User: The target is a DUF2089 domain-containing protein: MDWFITLEPEDQEFIKQLVMASGSLKQLAKIYAVSYPTVRLRLNKIIQKIGLHDQQGDDVFVTKVMQMVIDEKVSLAIAKELIQVYKEEKKKNA

The starting antibody Fv, numbered sequentially along its heavy (H:) and light (L:) chains, is: VH: QVQLVQSGAEVKKPGASVKVSCKAFGYTFTDGAIHWVRQAPGQGLEWVGWIVPDDGDANYAQKFQGRVTMTRDTSISTAYMELSRLRSDDTAVYYCARQDDFDKRLSIWGQGTMVTVSS VL: DIQMTQSPSSVSASVGDRVTIACRASESVSSFLNWYQQRPGKAPQLLIYAASRLQSGVPSRFSGSGSGTDFTLTINSLQPEDFATYYCQQGLGASTTFGGGTKLEIK

Computed backbone of the complex, before any changes:
């Protein structure tokens, strides 16, 4: 799965604007009318989402469960347990 | 409780300047732009510009470039808009509004300040 | 600047009707499109953001849709308190722009 396609449209637009600004966070702060620390924080959150996607692989179920952890709907411990059971069930059917 | 409170109505002669204030309560003043939007009697909303309180960076609509200056005083959580060389078609209610996300949504508005320009 | 065109400029409708208001951008604004309600003598209030998401406290009879250049605000089962003027606003790029407004009159 393409890490970019799974990002929210707002995150995709942020990445586009960053490229258009040649990596300048100062210019990006002007585009979005926010402070520089706010732009840096948003960039760091997007980097974390990409990193989580890379760790999860392409599986839709795993991606959805990990999104629930990010949204604080499920604890990380519970999410790992659910994913483990799901993966073991897939092995039986392979 | 997030709130923006604006200064009172102003009556001005053509050629004068006006400075409207907007005091913020209940949130971290430096976190996003304060926008200024005006509305002439019976007309629609017209964006004037924004200021980011953190560093004082501002951006103005082309129509107002050269006549408007936006400033802030972070020690009292207050933004200001000054419009110079006033003319009768600057008569409007002037609103300040808080941006609270990257899409420039304006979730909190001041009550408005009527500025009347007449000879 | 990105220009925003609203239509119709006014509409007259009855309580219980479904009303649709259109907003068109002169170039793509992605999903960076917000809707506001302004009652007479009052400041505007945010209604819809990111094209389709309801602001907290807004009744579910309001909905927004669209992306790119064409957007709609829909009011299902119109209520008397919905008498107001509605504005769209694009939030892409360094500048922002409002549409010309749509005045909704209740018959």
């Amino acid at each position: 799965m393409d890490w970019f396609i799974t990002l929210e449209p707002e995150d995709q637009e942020f990445i586009k604007q960053l490229v258009m600004a040649s990596g300048s966070l100062k210019q990006l702060a002007k585009i979005y009318a926010v402070s520089y620390p706010t732009v840096r924080l948003r960039l760091n959150k997007i980097i974390q989402k990409i990193g989580l996607h890379d760790q999860q692989g392409d599986d839709v179920f795993v991606t959805k469960v990990m999104q629930m952890v990010i949204d604080e709907k499920v604890s990380l411990a519970i999410a790992k347990e659910l994913i483990q059971v799901y993966k073991e069930e897939k092995k039986k059917n392979a | 409780q997030v709130q923006l409170v604006q200064s009172g109505a102003e009556v001005k002669k053509p050629g004068a300047s006006v400075k409207v204030s907007c005091k913020a309560f209940g949130y971290t003043f430096t976190d996003g732009a304060i926008h200024w939007v005006r509305q002439a009697p019976g007309q629609g909303l017209e964006w004037v510009g924004w200021i980011v309180p953190d560093d004082g960076d501002a951006n103005y609509a082309q129509k107002f470039q050269g006549r408007v200056t936006m400033t802030r005083d972070t020690s009292i959580s207050t933004a200001y808009m000054e419009l110079s060389r006033l003319r009768s078609d600057d008569t409007a209610v002037y609103y300040c509004a808080r941006q609270d996300d990257f899409d420039k949504r304006l979730s909190i508005w001041g009550q408005g300040t009527m500025v009347t320009v007449s000879s | 600047d990105i220009q925003m065109t609203q239509s119709p400029s006014s509409v007259s409708a009855s309580v219980g009707d479904r009303v649709t208001i259109a907003c068109r951008a002169s170039e793509s604004v992605s999903s960076f499109l917000n809707w506001y309600q302004q009652r007479p003598g009052k400041a505007p209030q945010l209604l819809i953001y990111a094209a389709s998401r309801l602001q907290s406290g807004v009744p579910s009879r309001f909905s927004g849709s669209g992306s790119g250049t064409d957007f709609t605000l829909t009011i299902n089962s119109l209520q008397p308190e919905d008498f107001a003027t509605y504005y769209c606003q694009q939030g892409l790029g360094a500048s922002t722009t409002f549409g010309g407004g749509t005045k909704l009159e209740i018959k």

Model: All structures and binding outcomes here are computed predictions, with no measurements behind them.

User: The first mutant has glutamine in place of H:Asn59, which grazes target Lys30, and tyrosine in place of H:Phe102, which nestles among target Phe14, Tyr32, Val34, Thr38, Val39 and Arg42. Does it retain less affinity than the starting design?

Model: Yes, far less is predicted, and no reliable pose emerges. The largely nonpolar pocket may fit phenylalanine too closely to accept an added hydroxyl, though either mutation could be responsible.

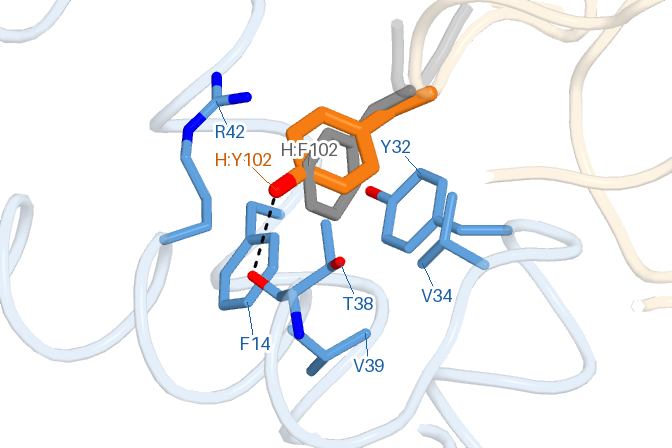
Tyrosine (orange) in place of H:Phe102 (gray), with target residues including Phe14, Tyr32 and Val39 in blue. In every panel, a dashed line is a polar contact in that particular model; the discussion ignores those that don't recur across predictions.

User: Take isoleucine in place of H:Gln99, which hydrogen-bonds to the target backbone at Tyr32 and Ala33, and glutamate in place of the pocket-filling H:Phe102. Does binding weaken or strengthen?

Model: It weakens sharply in the prediction, leaving no trustworthy pose. Isoleucine's side chain cannot make those bonds, and burying glutamate's charge is probably costly.

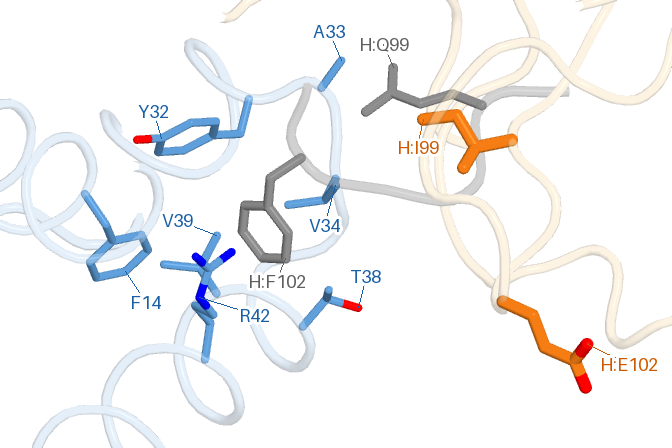
Glutamate at H:102 and isoleucine at H:99, overlaid on the earlier pose beside target Phe14, Tyr32 and Ala33.

User: H:Ala33 touches target Ala33 and shares a backbone hydrogen bond with it, while H:Trp50 rests against target Lys30 and Ala33. With leucine and phenylalanine in their respective places, is binding tighter or looser?

Model: Much looser, as modelled, with no dependable placement. Leucine may hold the backbones apart, and the smaller ring may cover less surface.

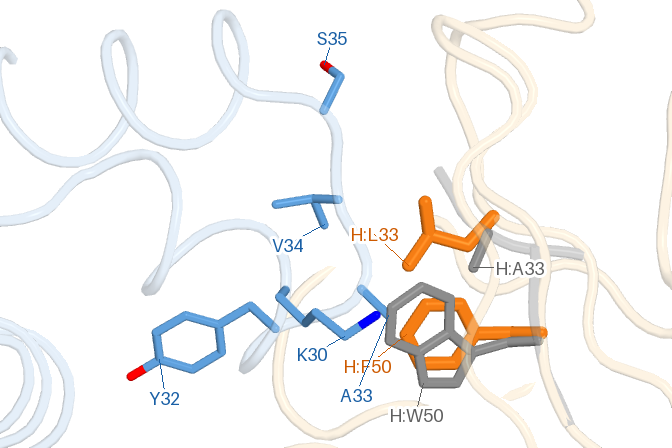
Leucine at H:33 and phenylalanine at H:50, overlaid on the earlier pose beside target Lys30 and Ala33.

User: Consider phenylalanine in place of that same H:Ala33, and aspartate in place of L:Ser30, which brushes target Glu13. Is less affinity retained?

Model: Yes, far less is expected, and the pose is uncertain. The ring probably crowds the backbone pairing, while aspartate could repel target Glu13.

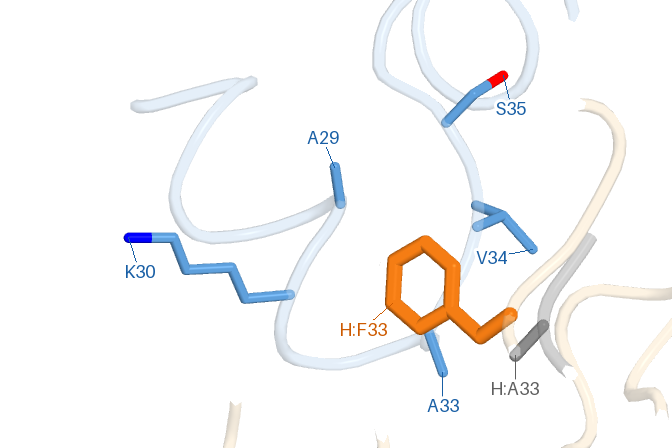
Phenylalanine in place of H:Ala33, near target Lys30, Ala33 and Val34.

User: H:Lys104 hydrogen-bonds to the backbone of target Ile31, a residue L:Gly93 just reaches. Does tyrosine in place of each weaken or strengthen binding?

Model: Predicted binding weakens greatly. Without a credible pose, I can only infer that lysine's bond is missed or that the rings lack room.

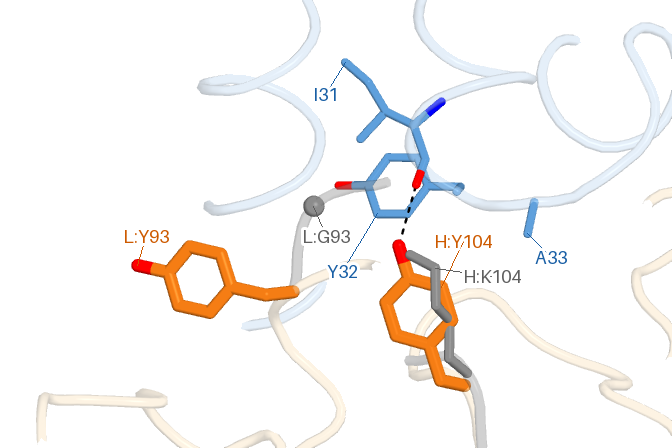
Tyrosines in place of H:Lys104 and L:Gly93, near target Ile31, Tyr32 and Ala33.

User: What about valine in place of the backbone-binding H:Lys104, and leucine in place of L:Phe32, which lies against target Glu10, Glu13 and Tyr32? Tighter or looser?

Model: Far looser, by prediction, with no settled pose. Valine lacks lysine's reach and amino group, and leucine may substitute poorly for a flat ring.

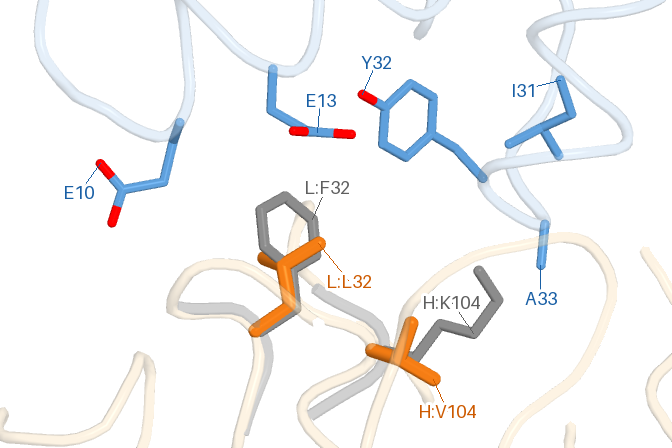
Leucine at L:32 and valine at H:104, overlaid on the earlier pose beside target Glu10, Glu13 and Ile31.

User: Next is asparagine in place of H:Asp31, which skims target Thr38, and tyrosine in place of H:Trp50, which covers target Lys30 and Ala33. Does this mutant retain less affinity?

Model: Yes, less is predicted. Asparagine makes no lasting contact, while tyrosine touches target Ala33 and hydrogen-bonds to the backbone of target Lys30. However, H:Ala33 loses its backbone bond, which may outweigh the new one.

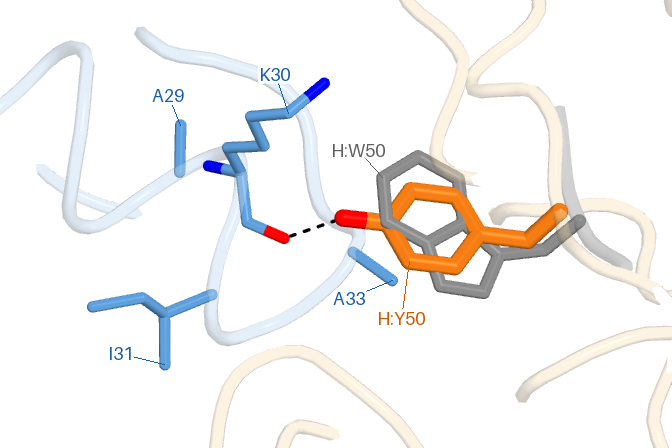
Tyrosine in place of H:Trp50, near target Lys30 and Ala33.

User: Try tyrosine in place of H:Val52, which contacts target Ala33, Val34 and Ser35, and lysine in place of H:Asp54, also against Ser35. Does binding weaken or strengthen?

Model: It weakens severely in the model, which finds no convincing pose. Tyrosine may be too bulky for valine's space, though lysine's effect cannot be separated.

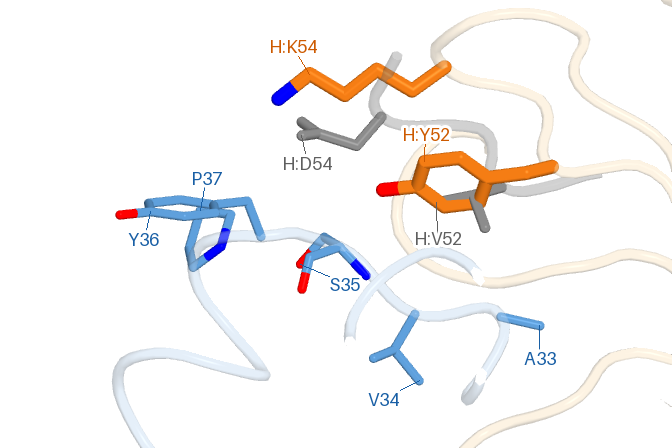
Tyrosine at H:52 and lysine at H:54, along target Ala33 through Pro37.

User: With leucine in place of H:Phe102 in the pocket, and glutamine in place of H:Lys104 at target Ile31, is binding tighter or looser?

Model: Much looser is the prediction, and the contacts are unresolved. Being nonpolar may not suffice in the pocket, or a neutral amide may replace lysine poorly.

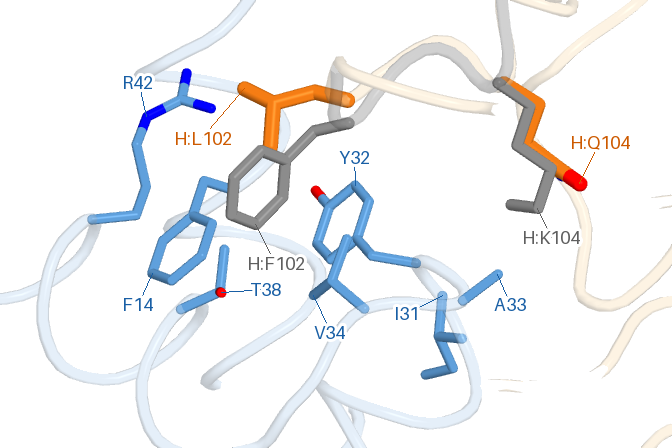
Leucine at H:102 and glutamine at H:104, overlaid on the earlier pose beside target Phe14, Ile31 and Tyr32.

User: Now put asparagine in place of H:Val52, against target Ala33 through Ser35, and tyrosine in place of H:Ala58, whose backbone hydrogen-bonds to target Lys30. Is less affinity retained?

Model: Yes, computed affinity falls. Tyrosine keeps the backbone bond, while asparagine trades valine's packing for a hydrogen bond to the backbone of target Val34. That suggests compact nonpolar contact matters more here.

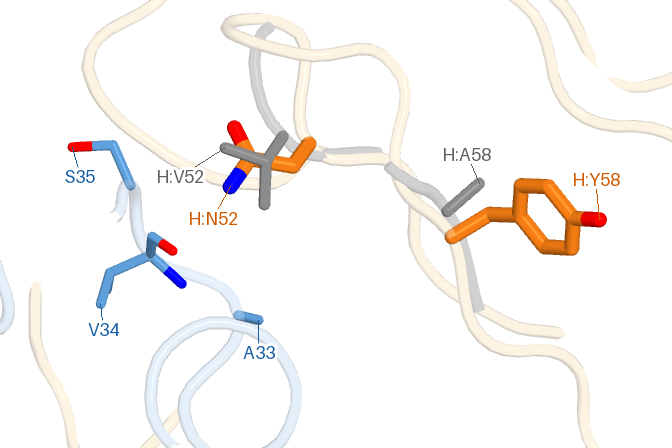
Asparagine at H:52 and tyrosine at H:58, with target Ala33, Val34 and Ser35.

User: Both H:Asp57, through a salt bridge, and H:Ala58, through its backbone, hold target Lys30. Do tyrosine and aspartate in their respective places weaken or strengthen binding?

Model: Neither; predicted binding is about steady. Both links disappear, but tyrosine lies against target Lys26 and Lys30 and hydrogen-bonds to the former. H:Asp31 also gains a backbone bond with target Ser35, and H:Lys104 meets target Tyr32. Gains plausibly offset losses, and the starting design remains the running best.

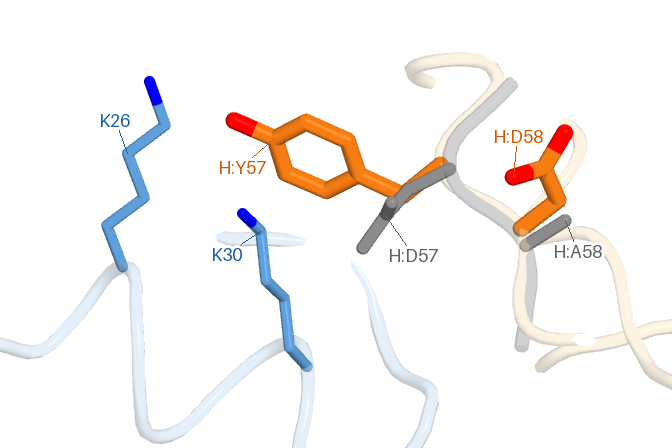
Tyrosine at H:57 and aspartate at H:58, with target Lys26 and Lys30.

User: Take tyrosine in place of H:Asp54, against target Ser35, and isoleucine in place of L:Ala94, which scarcely reaches target Lys30 and Ile31. Tighter or looser?

Model: Tighter, as predicted, so both mutations enter the running best. Tyrosine spans target Ser35 and Pro37, and isoleucine settles against target Ile31. H:Asp31 gains a backbone bond with target Ser35, while H:Ala58 loses its bond to target Lys30. Added nonpolar contact probably helps, though neither mutation can be credited alone.

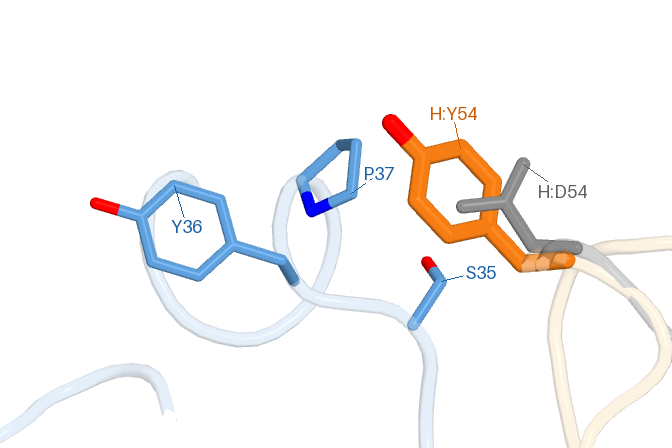
Tyrosine in place of H:Asp54, near target Ser35, Tyr36 and Pro37.

User: In this design, L:Phe32 contacts target Glu13 and Tyr32, and L:Leu92 also touches Glu13. With tyrosine in place of each, is less affinity retained?

Model: No, it is predicted to hold more, and both mutations carry forward. L:Tyr92 keeps the packing and hydrogen-bonds to target Glu13 and Gln17. L:Tyr32 makes only glancing contacts, and H:Lys104 now leans on target Tyr32. A hydroxyl likely suits this polar patch better than leucine does, although the mutations come as a pair.

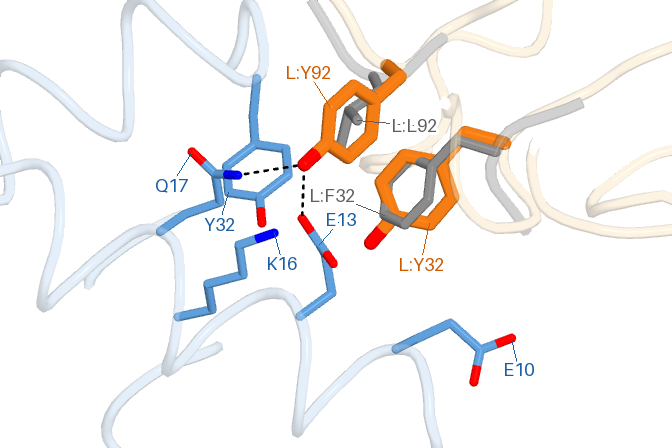
Tyrosines in place of L:Leu92 and L:Phe32, near target Glu13, Gln17 and Tyr32.

User: Does binding weaken or strengthen with glutamine in place of the pocket's H:Phe102, and methionine in place of H:Lys104, which engages target Ile31 and Tyr32?

Model: Modelled binding weakens drastically, with no reliable pose. Glutamine probably suits the pocket poorly, and methionine cannot donate lysine's hydrogen bond.

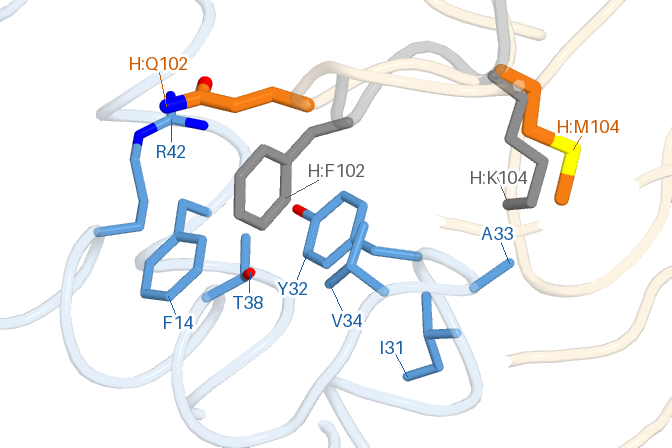
Glutamine at H:102 and methionine at H:104, overlaid on the earlier pose beside target Phe14, Ile31 and Tyr32.

User: Consider isoleucine in place of H:Val52, now against target Ala33 and Val34, and glycine in place of H:Asp101, which has no stable contact. Tighter or looser?

Model: Neither; it is expected to bind about as well, so the running best stands. Isoleucine touches target Ala33, and glycine grazes target Val34. A similar branched, nonpolar side chain seems tolerated at H:52.

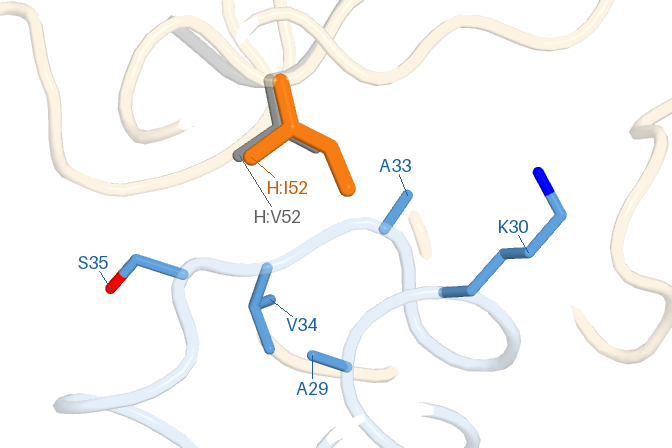
Isoleucine in place of H:Val52, near target Ala33, Val34 and Ser35.

User: With histidine in place of H:Asp103, which lacks steady contact, and serine in place of L:Gly93, which brushes target Ile31, is less affinity retained?

Model: No, predicted affinity is about the same, and neither mutation is kept. Histidine and serine only skim target Glu10 and Ile31 respectively, while L:Tyr32 gains packing against target Tyr32. Both new side chains probably engage too little to matter.

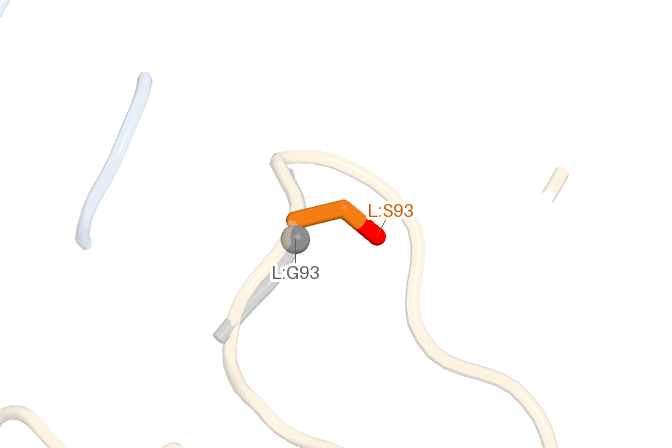
Serine in place of L:Gly93, with no target residue close enough to draw.

User: Which design is best overall?

Model: The one with tyrosine in place of H:Asp54, L:Phe32 and L:Leu92, and isoleucine in place of L:Ala94. It is predicted to bind far better than the start, with moderate confidence in its interface: VH: QVQLVQSGAEVKKPGASVKVSCKAFGYTFTDGAIHWVRQAPGQGLEWVGWIVPYDGDANYAQKFQGRVTMTRDTSISTAYMELSRLRSDDTAVYYCARQDDFDKRLSIWGQGTMVTVSS VL: DIQMTQSPSSVSASVGDRVTIACRASESVSSYLNWYQQRPGKAPQLLIYAASRLQSGVPSRFSGSGSGTDFTLTINSLQPEDFATYYCQQGYGISTTFGGGTKLEIK

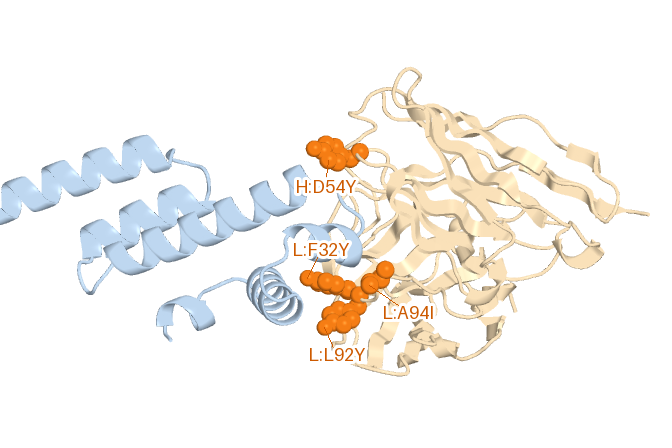
The whole final complex, with the target pale blue, the binder pale orange and the mutated side chains as orange spheres.

User: What does this target want from a binder?

Model: The predictions favor phenylalanine at H:102 for the pocket, and hydrogen bonds to the target backbone from H:Gln99, H:Lys104 and a small H:Ala33. Beside these, they favor tryptophan's broad ring at H:50 and a compact nonpolar side chain at H:52.

Around that core, they favor tyrosine at H:54 over target Pro37, isoleucine at L:94 against target Ile31, and tyrosines at L:32 and L:92, the latter bonding to target Glu13 and Gln17. Salt bridges join L:Arg53 to target Glu10 and H:Asp57 to target Lys30, though the second appears replaceable.

They argue against bulk at H:33, smaller rings at H:50, aromatic or polar residues at H:52, and replacing H:Phe102 or H:Lys104. Because every mutant carries two mutations, these preferences remain inferences.